Student: What surface does this minibinder cover on the damage-inducible protein DinB from Pseudomonadota?

Tutor: A mostly helical patch with an adjoining loop, mixing nonpolar and charged side chains. Two binder helices lie against it.

Student: The target sequence is: MSATELLLKMFRYQAWANVELLDAMNGLSAEHHTAERHLATRLMNHCLVVNRIFAAHLIGERHHFASDNTPDTPTLTELRAGLTAVDHWYLDYVGAATPAMLSESVPFAFTDGDNGYMTREEMLTHVVTHGGYHRGEVGRILVQVSNGSEQGIKLPWDTYAVHLHTTEPSRRLRGQALLPEAVHTGQ

The binder starts as: MDLSFEELKILILKISNYFIKALIQNKDYDEEAFDLYIEFSEAIYDGDEEKARKLFKKVKKKLKPLFQ

Predicted structure:
């Protein structure tokens, strides 16, 4: 499997996982879980900003983000739309990438003002792993609210294995053993 | 003239970069054209060449200056 093929699978997973998580975040009531909903939204908006910053680096464009988050907090609807648009761009970018593009070093400026270099492959890997890191933090918030609530909050099942079995349901043997079903005595 | 399926794959990056530049810079973009681009991109990933060609014609019409 080439690096391009692997990265494409990772970004298909991330696009799916972000939608699954944002849909679960709607269970954080604006009336009863205000602080938790706000924190979860801030964490995923941070992911959106970082993803846009890396997109700018990858295409050699300037960006105008003053930090790794925005002063204003979007609605969940706005955040979902923004993440969906950026995630789709990454799919197209990776889908068109050549091995030579992925190996190329690109100048990179950290938000603290220091400069460095990363290959495109390293930048793309960072975007995927960074997204997973913060989705885990949001998942923890959802678990804590669910444990403290009389009404259960639907938790996201947003890991890579769940993605594969959800999008390719034939992978699950659902009531089938790996042994032949004729093992039963027929009694 | 008819573009090959491989040429269509290359053009998808040109279209996607047009939209991501707007998103990075907080500029407005044609939402109908964006939705068509998404459908075109999905047809490419699904390997549906006939659908991809049909959708590309619609996207090209909406984004005519990009293809001059």
């Amino acid at each position: 499997m080439s690096a391009t093929e692997l990265l494409l699978k990772m970004f298909r997973y991330q696009a799916w996982a972000n939608v699954e998580l944002l849909d679960a975040m709607n269970g954080l009531s604006a009336e009863h879980h205000t602080a938790e909903r706000h924190l979860a939204t801030r964490l995923m908006n941070h992911c959106l900003v970082v993803n846009r910053i890396f997109a700018a680096h990858l295409i050699g464009e300037r960006h105008h983000f003053a930090s790794d988050n925005t002063p204003d907090t979007p609605t969940l609807t706005e955040l979902r739309a923004g993440l969906t648009a950026v995630d789709h761009w990454y799919l197209d970018y990776v889908g068109a990438a050549t091995p030579a593009m992925l190996s190329e070093s690109v100048p990179f400026a950290f938000t603290d003002g220091d400069n460095g270099y990363m290959t495109r492959e390293e930048m793309l890997t960072h975007v995927v792993t960074h997204g997973g890191y913060h989705r885990g933090e949001v998942g923890r918030i959802l678990v804590q609210v669910s444990n403290g609530s009389e009404q259960g909050i639907k938790l996201p099942w947003d890991t890579y294995a769940v993605h594969l079995h959800t999008t390719e349901p034939s992978r699950r043997l659902r009531g089938q053993a790996l042994l032949p079903e004729a093992v039963h005595t027929g009694q | 003239m008819d573009l090959s399926f491989e040429e269509l794959k290359i053009l998808i990056l040109k279209i996607s970069n047009y939209f991501i530049k707007a998103l990075i810079q907080n500029k407005d973009y044609d939402e109908e054209a964006f939705d068509l681009y998404i459908e075109f991109s999905e047809a490419i990933y699904d390997g549906d060449e006939e659908k991809a060609r049909k959708l590309f014609k619609k996207v090209k019409k909406k984004l005519k200056p990009l293809f001059q």

Tutor: Its first helix meets target Ala55, Ile59, Glu61, Trp89 and Tyr93, its second meets target His88, and both reach target Asp92. Every structure and effect we discuss is computed, with no experiment to confirm it.

Student: What does p.Asn17Thr/p.Ile20Leu do to the binder?

Tutor: The predicted effect is positive, making this the working design. In the first helix, Thr17 keeps asparagine's hydrogen bond to target Trp89, and Leu20, like isoleucine, rests on target Ala55 and Trp89. The fit may be subtly better, but neither replacement can be credited alone.

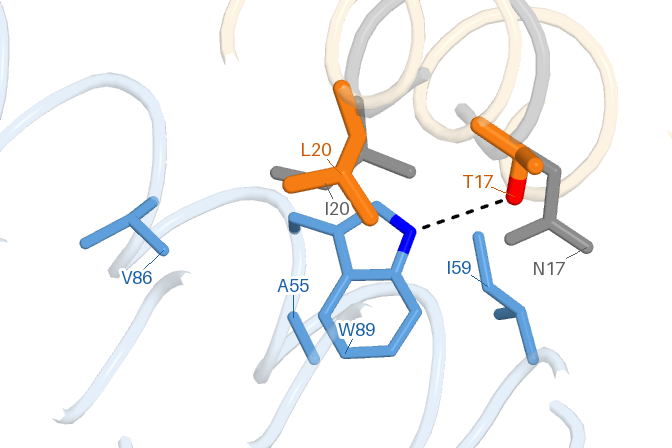
Replacements p.Asn17Thr/p.Ile20Leu near target Ala55 and Trp89, with old side chains gray, new ones orange and target residues blue. These views use one predicted model apiece and draw its polar contacts as dashes; the text counts only contacts that most of the models share.

Student: How about p.Leu13Ala/p.Leu20Lys?

Tutor: It ranks far lower and is dropped, with no reliable placement on the target. Leu13 covers target Asp92, Tyr93 and Ala96. Alanine may remove useful surface there, while lysine would bring charge into Leu20's nonpolar site.

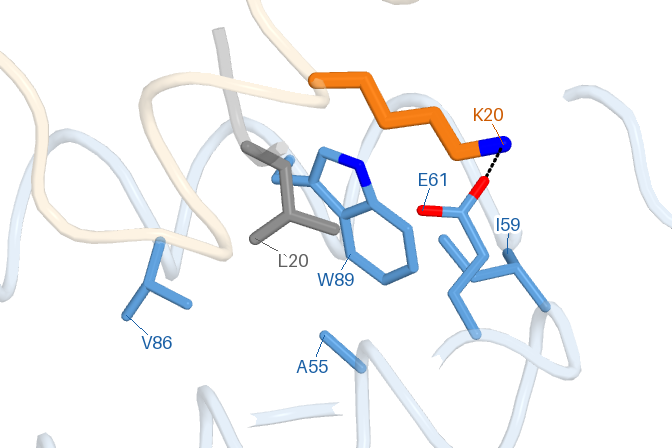
Replacement p.Leu20Lys near target Ala55, Ile59 and Trp89.

Student: And p.Thr17Asp/p.Glu42Met?

Tutor: The effect is strongly negative, so Thr17 and Glu42 stay. The binding arrangement becomes uncertain. Burying aspartate beside target Trp89 could be costly, though replacing second-helix Glu42, which lies against target His88, could also matter.

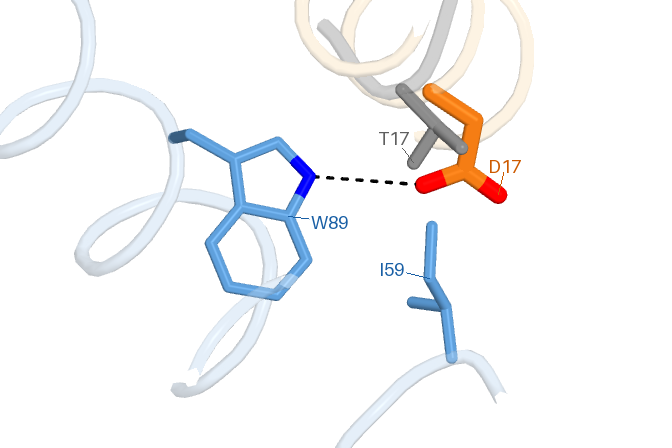
Replacement p.Thr17Asp beside target Ile59 and Trp89.

Student: What follows from p.Lys9Leu/p.Thr17Met?

Tutor: This ranks far lower too and is discarded, again without a dependable arrangement. Binder Lys9 only grazes target Gly95 and Ala96, so suspicion falls on methionine, which is longer than Thr17 and lacks its hydroxyl for bonding to target Trp89.

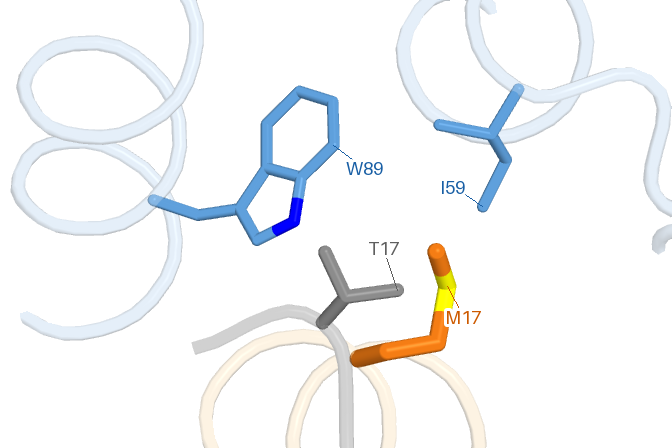
Replacement p.Thr17Met beside target Ile59 and Trp89.

Student: Where does p.Ser16Ala/p.Gln25His rank?

Tutor: Higher, and both are carried forward. Ala16 gives up serine's hydrogen bond to target Asp92 but still sits against it and Trp89. Farther along that helix, His25 hydrogen-bonds to target Glu61, which glutamine only brushes. That bond or alanine's preference for helices could account for the gain.

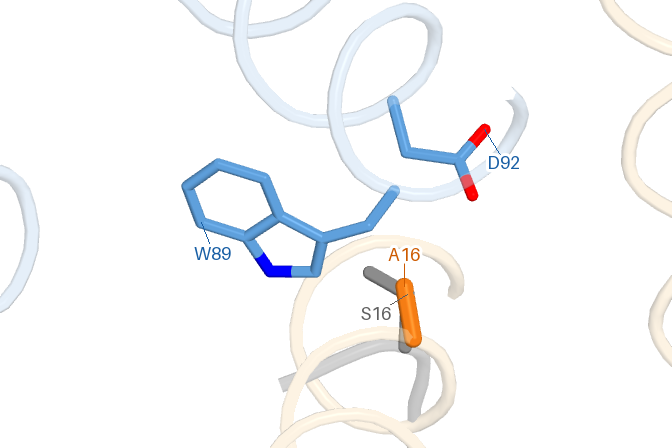
Replacement p.Ser16Ala beside target Trp89 and Asp92.

Student: Take p.Phe34Leu/p.Ile38Thr next.

Tutor: Its predicted effect is negative, so it is set aside. In the second helix, Leu34 still meets target Ala85, but Thr38 keeps only target His88, losing isoleucine's contact with target Thr84. Smaller side chains may cover this stretch less well.

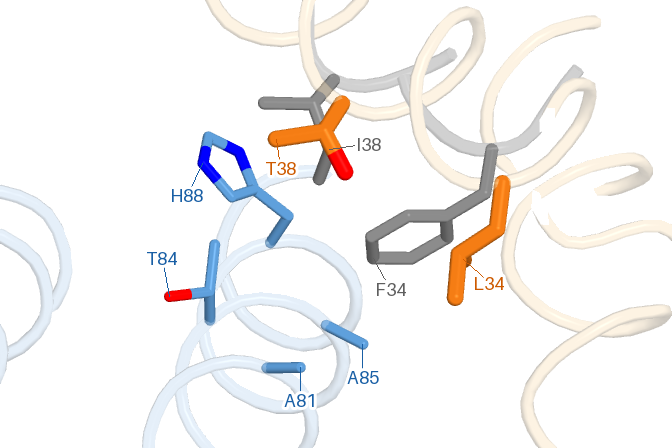
Replacements p.Phe34Leu/p.Ile38Thr near target Thr84, Ala85 and His88.

Student: What comes of p.Leu23Tyr/p.Tyr37Arg?

Tutor: It ranks far lower and is rejected. Tyr23 gains a hydrogen bond to target Arg52, and Arg37 swaps tyrosine's hydrogen bond and packing at target Asp92 for a salt bridge. However, binder Ser41 stops packing against target His88, and binder Asp46 loses its salt bridge to target Arg12. The new bonds may come at the expense of the surrounding fit.

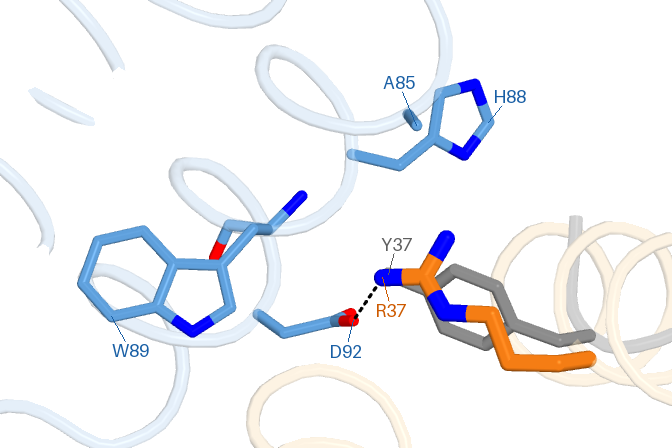
Replacement p.Tyr37Arg near target His88, Trp89 and Asp92.

Student: And p.Ala16Gln/p.Glu42Tyr?

Tutor: Strongly negative, leaving the working design unchanged. No trustworthy complex emerges. Glutamine may be too large for Ala16's place against target Trp89 and Asp92, or tyrosine may crowd target His88.

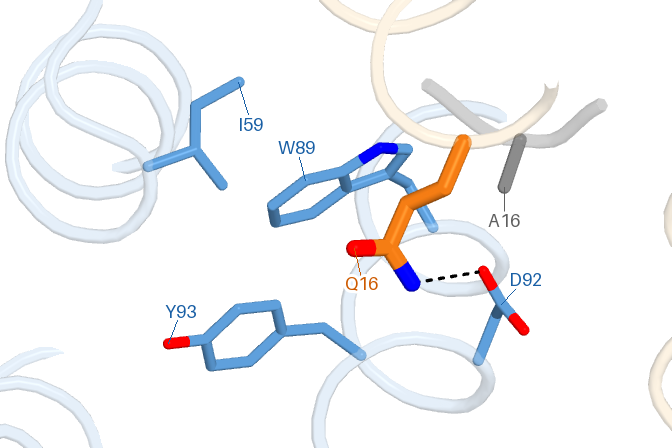
Replacement p.Ala16Gln near target Trp89, Asp92 and Tyr93.

Student: How does p.Leu20Lys/p.Tyr45Lys fare?

Tutor: It ranks far lower, has no settled placement and is dropped. Binder Tyr45 packs against target Leu8, Leu91 and Asp92 and hydrogen-bonds to the latter two, a combination lysine is unlikely to reproduce. But Lys20 also appears in an earlier failed pair, so Tyr45's share is unclear.

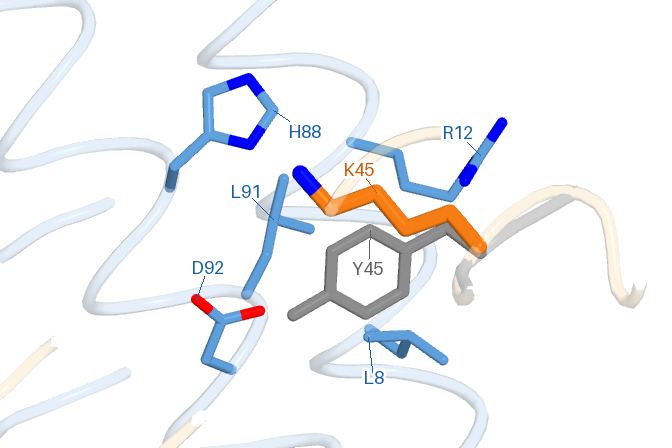
Replacement p.Tyr45Lys, laid onto the earlier design's pose, near target Leu8, Leu91 and Asp92.

Student: What about p.Leu13Glu/p.His25Gln?

Tutor: The effect is negative, and neither is kept. Glu13 loses leucine's contact with target Tyr93 and puts negative charge beside target Asp92. Gln25 touches target His64 but forfeits the hydrogen bond to target Glu61. Either could hurt.

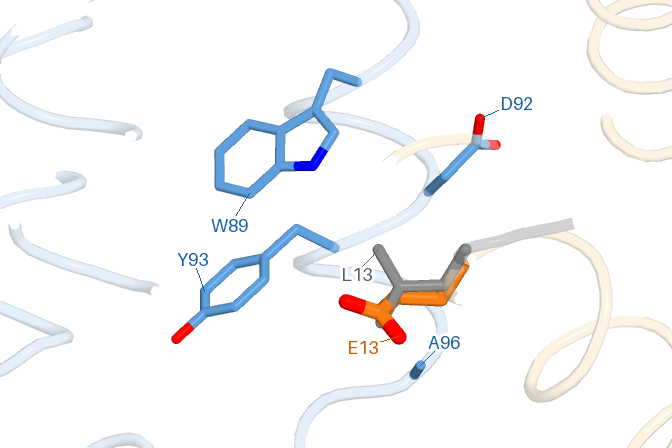
Replacement p.Leu13Glu near target Asp92, Tyr93 and Ala96.

Student: What does p.Leu23Gln do alone?

Tutor: It ranks higher and joins the working design. Both side chains only skim target Arg52 and Ala85, and the small contact shifts elsewhere offer no clear explanation. Perhaps a flexible, polar residue suits this edge of the interface.

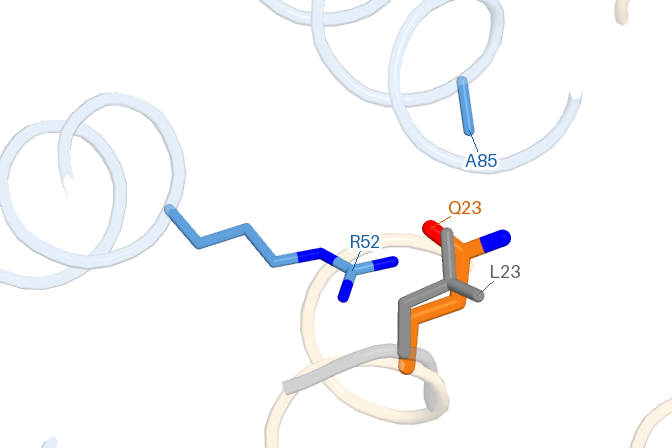
Replacement p.Leu23Gln near target Arg52 and Ala85.

Student: Then p.Ile12Leu/p.Phe34Tyr?

Tutor: The predicted effect is positive, and both are adopted. Leu12 lies against target Asp92 as isoleucine does, while Tyr34 has less contact with target Ala85 than phenylalanine. Binder Thr17 and Ile24 gain packing on target Ile59 and Arg52, respectively, though other contacts lapse. The binder may settle differently, but the cause is unresolved.

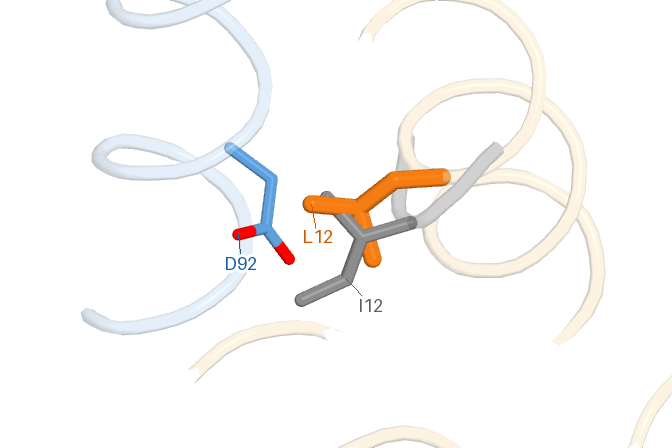
Replacement p.Ile12Leu beside target Asp92.

Student: Does p.Glu39Gln matter?

Tutor: It ranks about level and is not kept. Neither side chain at this second-helix position holds a lasting target contact, so its charge seems unimportant.

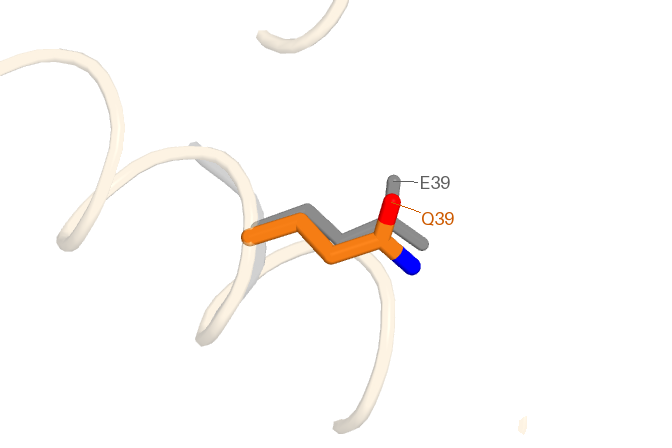
Replacement p.Glu39Gln, with no target residue close enough to draw.

Student: And p.Leu13Val/p.Lys64Pro?

Tutor: The effect is neutral, so the working design stands. Val13 retains target Tyr93 while losing Ala96, suggesting the latter contact is dispensable. Binder position 64, in a loop, has no stable target contact with either residue.

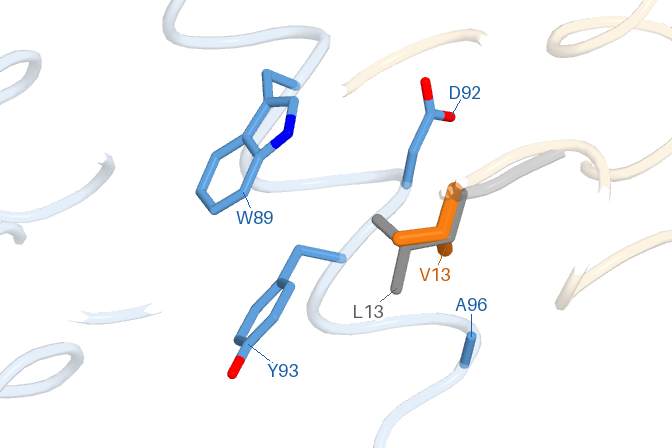
Replacement p.Leu13Val near target Tyr93 and Ala96.

Student: What is the outcome of p.Ala16Met/p.Ile38Thr?

Tutor: It ranks far lower and is discarded. Met16 adds contacts with target Trp89 and Tyr93, but binder Leu12 loses target Asp92, Leu13 loses target Tyr93, and Thr17 loses its bond to target Trp89. Methionine may wedge the surfaces apart. Thr38 still touches target His88, yet may share the blame.

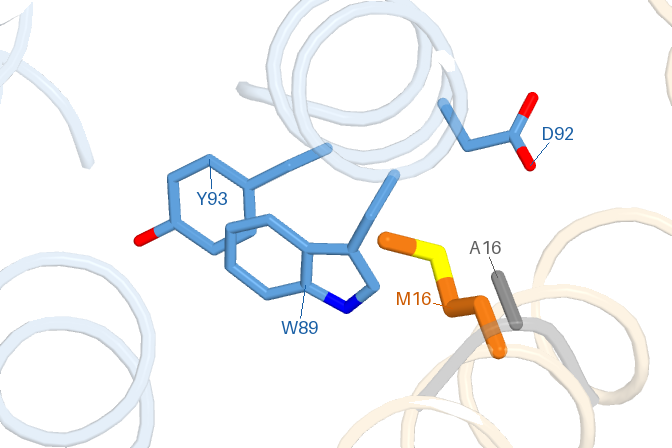
Replacement p.Ala16Met against target Trp89, Asp92 and Tyr93.

Student: How does p.Ile10Val/p.Asp35Ala compare?

Tutor: Its rank is essentially unchanged, and it is left out. These positions, one in each binder helix, make no sustained target contact before or after.

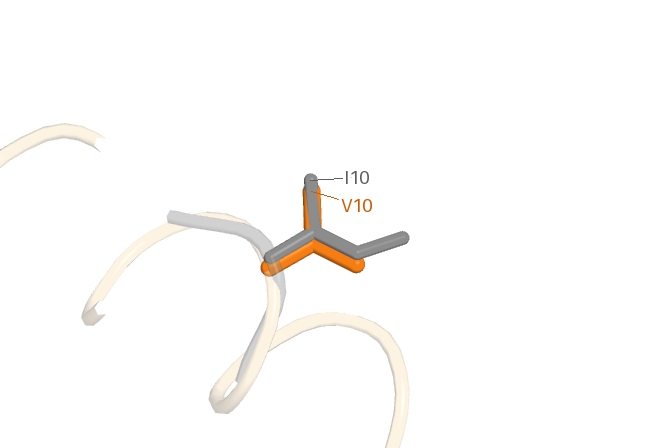
Replacement p.Ile10Val, with no target residue near enough to show.

Student: What about p.Thr17Phe?

Tutor: Its predicted effect is negative, so threonine stays. The ring touches target Ile59, Trp89 and Tyr93, but threonine's hydrogen bond disappears, as does the salt bridge from binder Lys21 to target Glu61. Extra packing apparently fails to repay those losses.

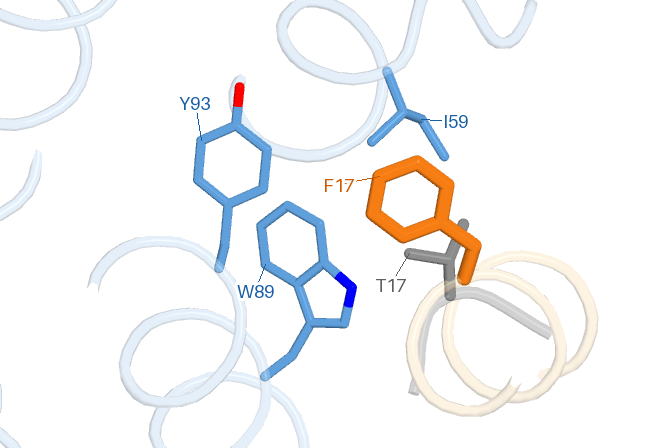
Replacement p.Thr17Phe among target Ile59, Trp89 and Tyr93.

Student: And p.Asp2Glu/p.Leu13Val?

Tutor: It ranks about the same and is not adopted. Binder position 2, in a loop, keeps its charge and has no steady partner on the target. Val13 again holds target Tyr93 without Ala96.

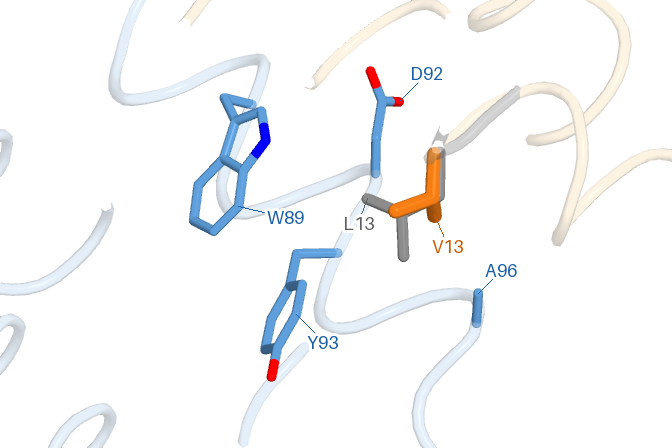
Replacement p.Leu13Val beside target Tyr93 and Ala96.

Student: Which design is best overall?

Tutor: The working design, carrying p.Ile12Leu/p.Ser16Ala/p.Asn17Thr/p.Ile20Leu/p.Leu23Gln/p.Gln25His/p.Phe34Tyr. It ranks far higher than the start, and its interface is predicted with confidence.

Its sequence is: MDLSFEELKILLLKIATYFLKAQIHNKDYDEEAYDLYIEFSEAIYDGDEEKARKLFKKVKKKLKPLFQ

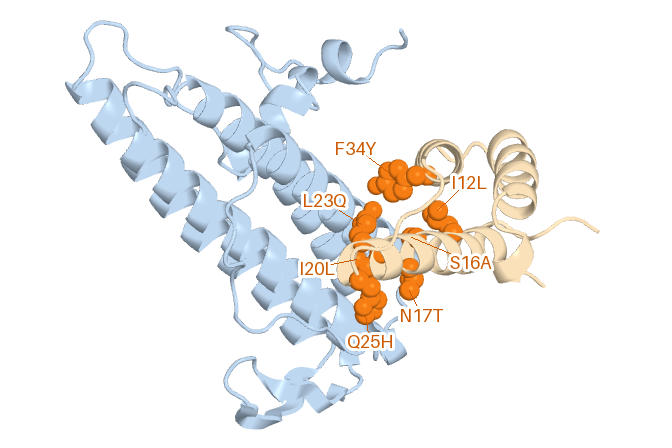
The final complex, with the target pale blue, the binder pale orange and side chains that differ from the start as orange spheres.

Student: So what does this target want from a binder?

Tutor: The predictions favor a close fit around target Trp89 and Asp92. On the binder's first helix, that means a small residue at 16, a compact hydrogen-bonding one at 17, leucine at 12 and 20, and leucine or valine at 13 against target Tyr93. Lys21 and His25 pair with target Glu61, Ile24 meets target Arg52, and glutamine is preferred to leucine at 23.

On the second helix, Tyr37, Ser41 and Tyr45 hydrogen-bond to target Asp92, while Ile38 covers target His88. Avoid bulk at binder positions 16 and 17, charge at 13, 17 and 20, threonine at 38, and long basic residues in place of Tyr37 or Tyr45. Of these warnings, only the one against bulk at 17 has support from a replacement made alone; the rest are inferred from pairs.